# Nanobody design against Arabidopsis glutathione S-transferase TCHQD

Target, TCHQD from Arabidopsis thaliana: MQLYHHPYSIDSQRVRLALEEKGIDYTSYHVNPITGKHMDPSFFRMNPNAKLPVFRNGSHIILDTIEIIEYLERIAEVSSGIEDATFNREVVEWMRKIREWESKLFTLAHIPDNRRLYVSKFLRMVVIARMAESPDLASAYHRKLREAYDTEDKLKDPGALRRSKDHLLRLLDEVETKLEGTTYLAGNEFSMADVMLIPVLARLSLLDLEEEYISSRKNLAEYWALVRRRPSYKKVIGRYFNGWRKYATLVKTWMFVRVRSLLRKY

Starting nanobody, numbered sequentially along the chain: QVQLQESGGGLVQPGGSLRLSCAASGFTFSSYAMSWVRQAPGEGREWVSSISGSGGSTYYADSVKGRFTIARDNVKNTLYLLMDSLKSDDTAVYYCARDYRYSGSYKPYFDYWGQGTQVTVSS

Predicted structure:
């Protein structure tokens, strides 16, 4: 089983947490989306939406995060010999609800404008170069270029940013209320609902927003402390959120983008 | 309010083709797996085909594999069933059903059904 992902991608973290909690062995391939590597023609043919993660089991390729998690649930169920295990309806409803919050706009709104726009320009130039190199993929690359402009337009719209924040606040309030009665999001046992939520909380931590969004909610704060002690969290997220790894990734990514822009080699 | 409305049924000759449509409203269509289920006169319901929320995964009953194609258009909120090489055994009422889950890769959980559309295959 192969996973193409990036350690700081929310959806990549969701799939990796699921794999680790289920004890499923996989080969990890890092693809850094800020460098434009996800737009290389060979990767783009496999993944025309240019989104991470990409899951592969032999000839079976799955691109959607929830579809990947449901596939992993089926594999674990068959391997354990527990065939009548019912997929918890509450878990599915939580997974869908948590997925609906769009983290990209929220994240980009917390990055300094000059750095964001520089990377955005670089990625647009990479897409334009790939369109010229691969005319058979031009329609799909053009769609990605349009999405990039639409995202920049949304970042200029205070209403869109407010709606993203309000959506997150409503989600976390529902989580806070649920955690009054249960240890984990869908009950007293860890489930795929927690796998969907933990990377959201980790993103808030990465953006230095824990106090505003997590610590202000007693039950959520206790939950956050609890889930960070899990081996899966430490391996998938904790290792990459320490200061030196975070700095090394930032420096390497920035140097790559800076050098490629100066050389005009996209 | 969830609504599923099938159309495109009719009378066809053996070996013919037919395309069924199911218009969905009242929910986020792309978030749910969808299925076709059929019921022949005097018989129980038989699962025919399923498609994941994204459209990335499709599944078929052995009786229709290679002859039927399931598809979805998440922009138009419409589910399709293209039926080729129709046999008299395919005569049934065809229902559009929403799977509670996203992928529909095992054990379907149908929570909403359409009214059905009649397909009749006879010479």
């Amino acid at each position: 089983m192969q996973l193409y992902h990036h350690p700081y991608s929310i959806d990549s973290q969701r799939v990796r947490l699921a794999l680790e909690e289920k004890g499923i062995d996989y080969t990890s391939y890092h693809v850094n989306p800020i460098t434009g590597k996800h737009m290389d023609p060979s990767f783009f043919r496999m993944n025309p939406n240019a989104k991470l993660p990409v899951f592969r089991n032999g000839s079976h390729i799955i691109l959607d995060t929830i579809e990947i998690i449901e596939y992993l649930e089926r594999i674990a169920e068959v391997s354990s010999g527990i065939e009548d295990a019912t997929f918890n309806r509450e878990v599915v409803e939580w997974m869908r609800k948590i997925r609906e919050w769009e983290s990209k706009l929220f994240t980009l709104a917390h990055i300094p404008d000059n750095r964001r726009l520089y990377v955005s320009k670089f990625l647009r130039m990479v897409v334009i170069a790939r369109m010229a190199e691969s005319p058979d993929l031009a329609s799909a690359y053009h769609r990605k270029l349009r999405e990039a402009y639409d995202t920049e337009d949304k970042l200029k719209d205070p209403g869109a940013l407010r709606r993203s924040k309000d959506h997150l606040l409503r989600l976390l309030d529902e989580v806070e209320t649920k955690l009054e009665g249960t240890t984990y999001l869908a009950g007293n046992e860890f489930s795929m609902a927690d796998v969907m939520l933990i990377p959201v909380l980790a993103r808030l931590s990465l953006l230095d927003l824990e106090e505003e969004y997590i610590s202000s909610r007693k039950n959520l704060a206790e939950y956050w402390a609890l889930v960070r002690r899990r081996p899966s969290y430490k391996k998938v997220i904790g290792r990459y959120f320490n200061g030196w790894r975070k700095y090394a990734t930032l420096v390497k990514t920035w140097m790559f983008v800076r050098v490629r822009s100066l050389l005009r080699k996209y | 309010q969830v609504q599923l409305q099938e159309s495109g049924g009719g009378l066809v000759q053996p070996g013919g083709s037919l395309r069924l449509s199911c218009a969905a409203s009242g929910f986020t269509f792309s978030s749910y797996a969808m299925s076709w289920v059929r019921q022949a006169p005097g018989e129980g319901r038989e699962w025919v085909s399923s498609i994941s929320g994204s459209g990335g995964s499709t599944y078929y009953a052995d009786s229709v594999k290679g002859r039927f194609t399931i598809a979805r258009d998440n922009v138009k909120n419409t589910l399709y069933l293209l039926m080729d090489s129709l046999k008299s055994d395919d005569t049934a009422v065809y229902y559009c059903a929403r799977d509670y889950r996203y992928s529909g890769s095992y054990k379907p959980y149908f929570d909403y059904w359409g009214q059905g559309t009649q397909v009749t295959v006879s010479s």

All structures and changes in binding described here are computed predictions, not measurements.

Candidate 1. In the binder's CDR3 loop, lysine 107 changes to arginine and proline 108 to glutamate. Their original contacts are unknown, as the starting design cannot be placed reliably on the target. Checked in silico, the pair looks like an upgrade, and it becomes the parent sequence, on which further changes are made. Placement remains uncertain, so no contact explains the gain.

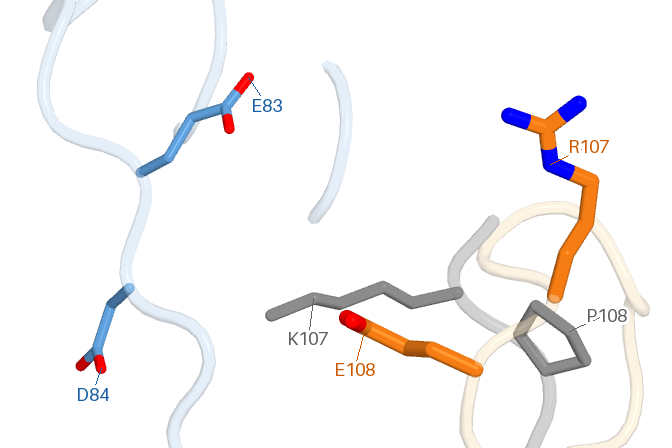
Binder lysine 107 to arginine and proline 108 to glutamate, with old side chains gray, new ones orange, and target Glu83 and Asp84 blue. Here and below, any dashes link polar atoms that lie close in one sampled model; the text follows the consensus of the predictions, so the two can differ.

Candidate 2. Arginine 107 changes to aspartate and tyrosine 109 to tryptophan, both CDR3 positions without known partners. The computed verdict is that binding worsens, and the parent sequence stays. There is still no dependable pose, and the charge reversal cannot be separated from the larger ring.

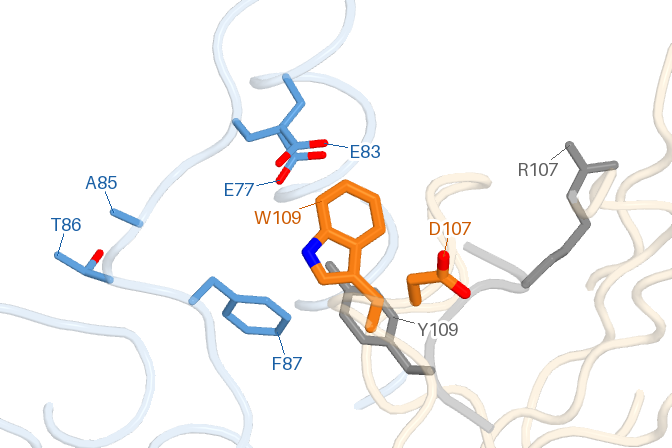
Binder tyrosine 109 to tryptophan and arginine 107 to aspartate, with target Glu77, Glu83 and Phe87.

Candidate 3. Serine 57 changes to asparagine in CDR2, and serine 105 to tyrosine in CDR3; neither serine has defined contacts. Changed this way, the binder is expected to hold the target about as strongly, and neither change is kept. A pose does emerge, with Asn57 hydrogen-bonding to target Glu67 and Tyr105 resting against target Arg74. Plausible contacts alone do not guarantee a predicted gain.

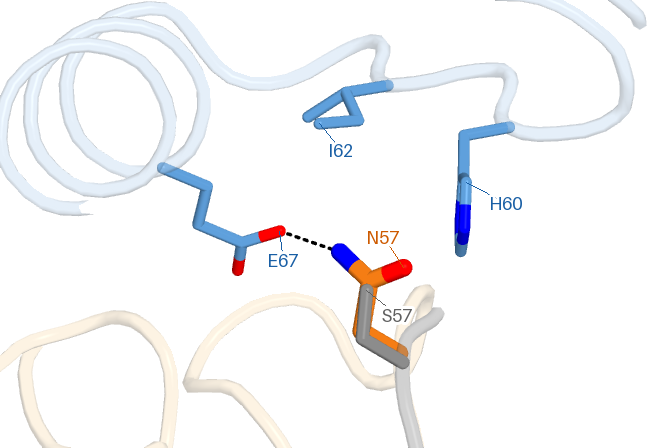
Binder serine 57 to asparagine, with target His60, Ile62 and Glu67.

Candidate 4. Glycine 56 changes to serine and serine 57 to tyrosine in CDR2, along with arginine 107 to aspartate. What the old residues touch is unresolved. Predicted affinity falls relative to the parent sequence, which is retained. The variant cannot be placed with confidence either, leaving the cause open.

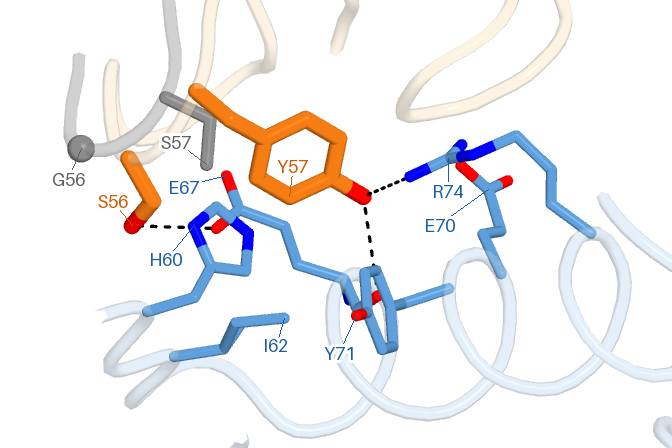
Binder serine 57 to tyrosine and glycine 56 to serine, with target His60, Ile62, Glu67 and Tyr71.

Candidate 5. Serine 54 changes to tyrosine in CDR2 and arginine 107 to aspartate, again with no established contacts beforehand. In silico this looks like a downgrade, and it is dropped. No reliable structure explains it, though Asp107 is common to every loss so far.

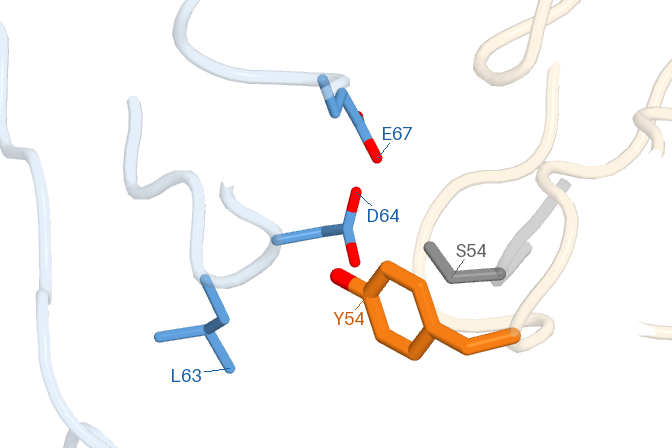
Binder serine 54 to tyrosine, with target Leu63, Asp64 and Glu67.

Candidate 6. The sole change is serine 105 to tryptophan, where the parent sequence has no resolved contact. The modelled verdict is improved binding, and Trp105 is carried forward. The binder now takes a definite pose, with the indole against target Arg74. A broad aromatic face suits arginine's flat, charged end and aliphatic stem, which probably accounts for the gain.

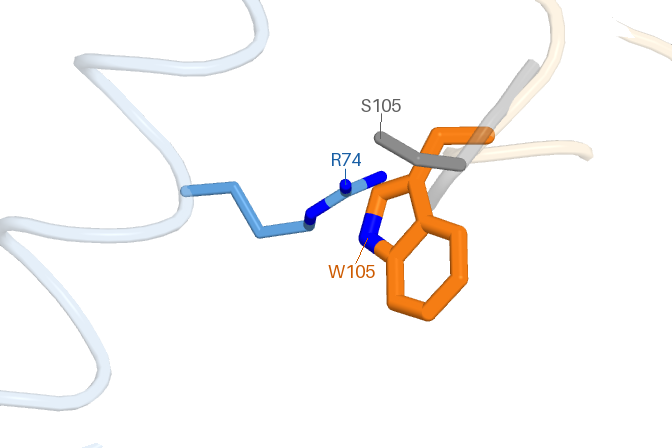
Binder serine 105 to tryptophan, with target Arg74.

Candidate 7. Serine 54 changes to arginine, tryptophan 105 to serine and arginine 107 to aspartate. Beforehand, Ser54 grazes target Glu67, Trp105 lies on target Arg74, and Arg107 has no lasting partner. With these changes the binder is predicted to bind far less strongly, so the parent sequence stands. The defined pose disappears. Losing the ring at 105 likely contributes, and the other changes may add to the damage.

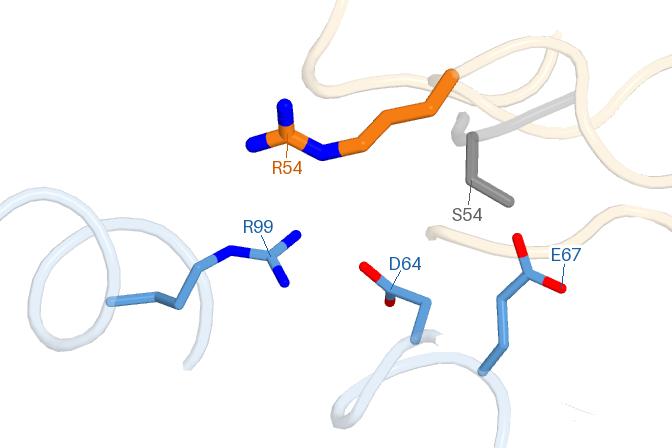
Binder serine 54 to arginine, with target Asp64, Glu67 and Arg99.

Candidate 8. Tryptophan 105 changes to aspartate and arginine 107 to lysine. Of the old residues, only Trp105 steadily touches the target, at Arg74. Computed affinity slips slightly below that of the parent sequence, and the pair is set aside. Asp105 forms a salt bridge with target Arg74, Lys107 stays unengaged, and binder Tyr100 loses its packing against target Phe87. The charge pair may replace much of what the ring supplies.

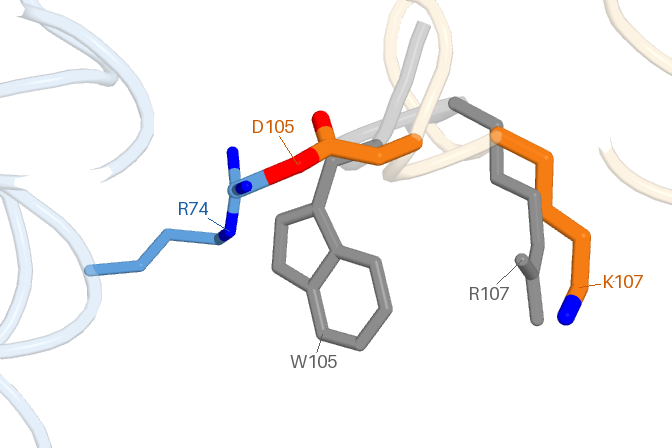
Binder tryptophan 105 to aspartate and arginine 107 to lysine, with target Arg74.

Candidate 9. Tryptophan 105 changes to serine, tyrosine 106 to tryptophan and arginine 107 to aspartate. In the parent sequence, Trp105 covers target Arg74, Tyr106 brushes target Glu70, Glu73, Arg74 and Glu77, and Arg107 holds nothing steadily. The in silico check points to a downgrade, and nothing is kept. The pose becomes uncertain, plausibly through loss of the ring at 105, and the effect of Trp106 cannot be read separately.

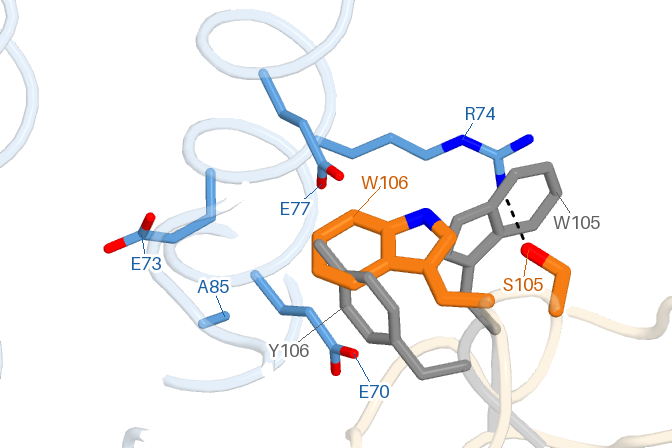
Binder tyrosine 106 to tryptophan and tryptophan 105 to serine, with target Glu70, Glu73, Arg74 and Glu77.

Candidate 10. Serine 35 changes to asparagine in CDR1 and glycine 53 to serine in CDR2, while CDR3 takes arginine 107 to lysine, glutamate 108 to proline and tyrosine 112 to serine. None of the old residues touches the target consistently. The computed verdict is that binding improves, making this the parent sequence. Among the new residues only Ser53 engages, with backbone and side-chain hydrogen bonds to target Glu67. That glutamate also gains packing from binder Ser52 and a backbone hydrogen bond from Ser54, while losing its bond to Ser57. Binder Tyr102 shifts from target Asp64 to target Arg96. Hydroxyls and backbone amides suit a carboxylate, so Ser53 is a likely contributor, though it is not tested alone.

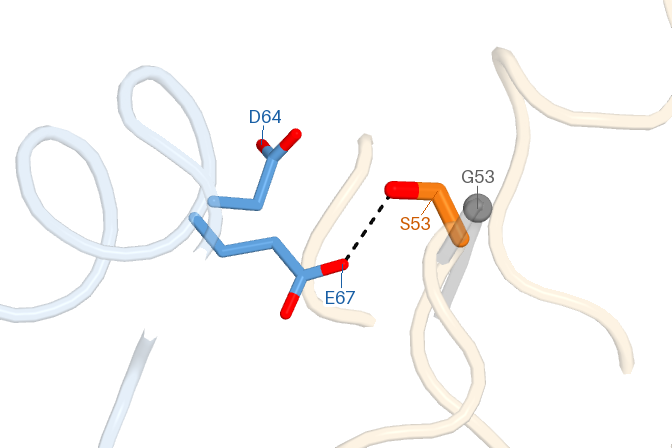
Binder glycine 53 to serine, with target Asp64 and Glu67.

Candidate 11. Asparagine 35 changes to serine and, in CDR3, tyrosine 100 to tryptophan. Asn35 has no stable target partner; Tyr100 sits against target Arg89 and Val92 and makes a backbone hydrogen bond to target Arg96. So changed, the binder probably binds less strongly, according to the prediction, and the parent sequence remains. Trp100 keeps those contacts and adds target Asn88, while Ser35 makes none, so the contacts do not explain the apparent loss.

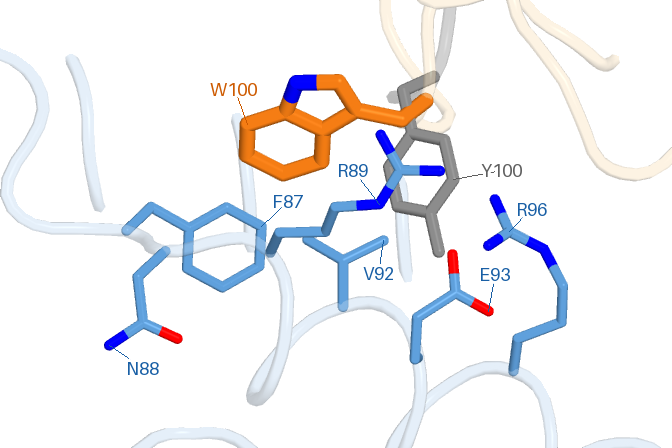
Binder tyrosine 100 to tryptophan, with target Asn88, Arg89, Val92 and Arg96.

Candidate 12. Serine 31 changes to threonine in CDR1, with tyrosine 100 to tryptophan and glycine 104 to serine in CDR3. Ser31 meets target Arg96 through packing and a backbone hydrogen bond, Tyr100 contacts target Arg89, Val92 and Arg96, and Gly104 has no regular partner. Predicted affinity rises slightly over the parent sequence, and all three changes are kept. Thr31 adds a side-chain hydrogen bond to target Arg96, Trp100 extends to target Phe87 and Asn88, and Ser104 remains unengaged. These gains may be partly offset, since binder Arg98 now approaches the like-charged target Arg89 and binder Ser103 loses a hydrogen bond to target Glu70.

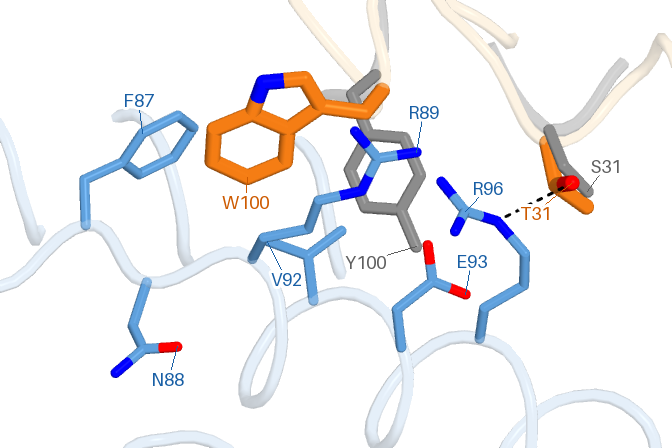
Binder tyrosine 100 to tryptophan and serine 31 to threonine, with target Phe87, Asn88, Arg89, Val92 and Arg96.

Candidate 13. Tryptophan 105 changes to tyrosine and tyrosine 106 to tryptophan. Both old rings lean on target Arg74, and Trp105 also on target Tyr71. Checked in silico, the swap looks like an upgrade, and it is carried forward. Tyr105 lies against target Glu70, Tyr71 and Arg74, with a backbone hydrogen bond to the last. Trp106 spans target Glu70, Glu73, Arg74 and Phe87 and hydrogen-bonds to target Glu77. Binder Ser103 regains its bond to target Glu70, while binder Ser52 stops packing against target Glu67. The indole seems better placed at 106, where it can cover more of the helix and offer its NH to a carboxylate.

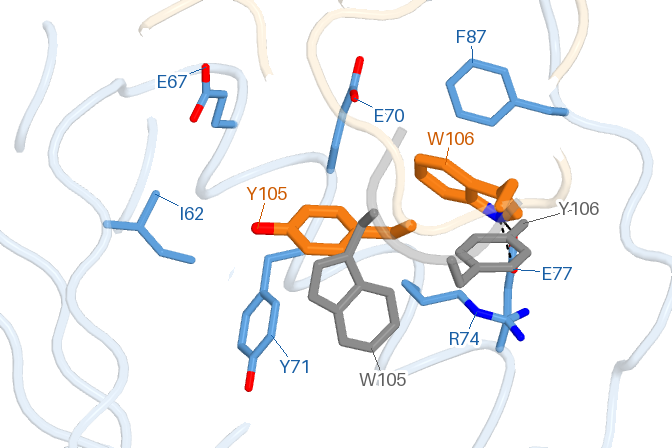
Binder tryptophan 105 to tyrosine and tyrosine 106 to tryptophan, with target Glu70, Tyr71, Arg74, Glu77 and Phe87.

Candidate 14. Threonine 31 changes to serine, serine 53 to threonine, serine 57 to threonine and tyrosine 109 to glutamate. Beforehand, Thr31 packs and hydrogen-bonds with target Arg96, Ser53 bonds to target Glu67, Ser57 skims target His60, and Tyr109 has no persistent contact. The modelled verdict is improved binding, and the changes are kept. Thr53 and Thr57 preserve the earlier contacts, Ser31 gives up the side-chain bond to target Arg96, and Glu109 finds no steady partner. Binder Tyr105 gains a hydrogen bond to target His60, which may help, but no single change can be credited.

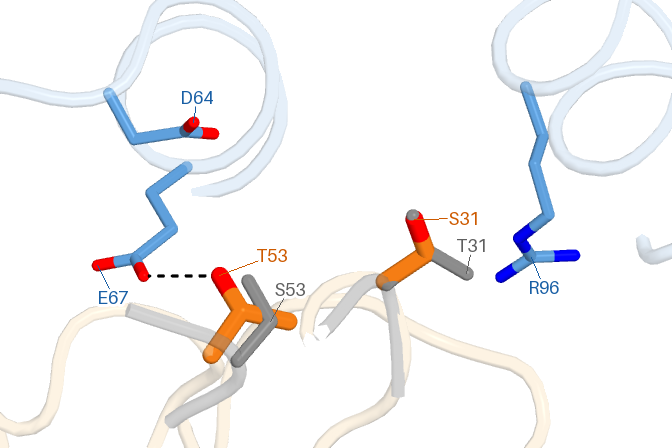
Binder serine 53 to threonine and threonine 31 to serine, with target Asp64, Glu67 and Arg96.

Candidate 14 is the best design overall, with a confidently modelled interface and far better predicted binding than the start.

Final sequence: QVQLQESGGGLVQPGGSLRLSCAASGFTFSSYAMNWVRQAPGEGREWVSSISTSGGTTYYADSVKGRFTIARDNVKNTLYLLMDSLKSDDTAVYYCARDWRYSSYWKPEFDSWGQGTQVTVSS

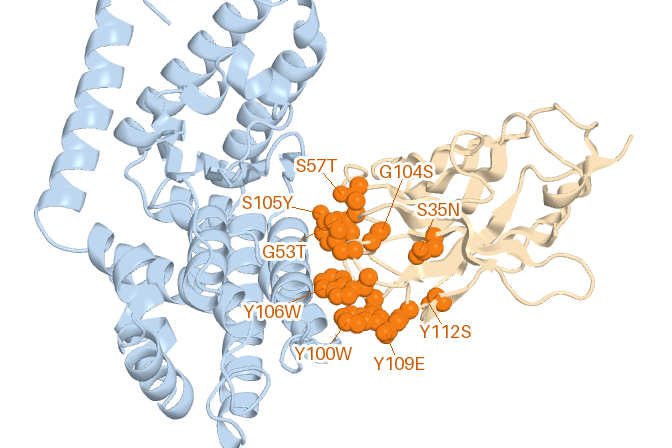
The final complex, with the target pale blue, the binder pale orange, and side chains that differ from the start as orange spheres.

The predictions favor aromatic residues at binder positions 105 and 106, laid along the target helix from Glu70 to Glu77. The ring at 105 has the cleanest evidence, and Tyr105 with Trp106 is the best pairing tried. They also favor small hydroxyl residues facing the target's glutamates: binder Ser52, Thr53 and Ser54 around target Glu67, and binder Ser103 at target Glu70.

A second modelled patch centers on target Arg89, Val92 and Arg96. Binder Ser31 and the rings of Tyr32, Trp100 and Tyr102 cover it, while binder Asp111 forms a salt bridge with target Arg89. Tryptophan is not clearly better than tyrosine at 100, and the case for binder positions 32, 52, 102, 103 and 111 rests on contacts alone, since they are never varied.

The predictions argue against returning binder position 105 to serine, and suggest caution with bulky residues at 54, though these appear only alongside other changes. Aspartate at 107 is also best avoided, as every candidate carrying it has weaker predicted binding. It is never tested alone, however, and glutamates at 108 and 109 appear in improved candidates, so the warning does not extend to negative charge in general.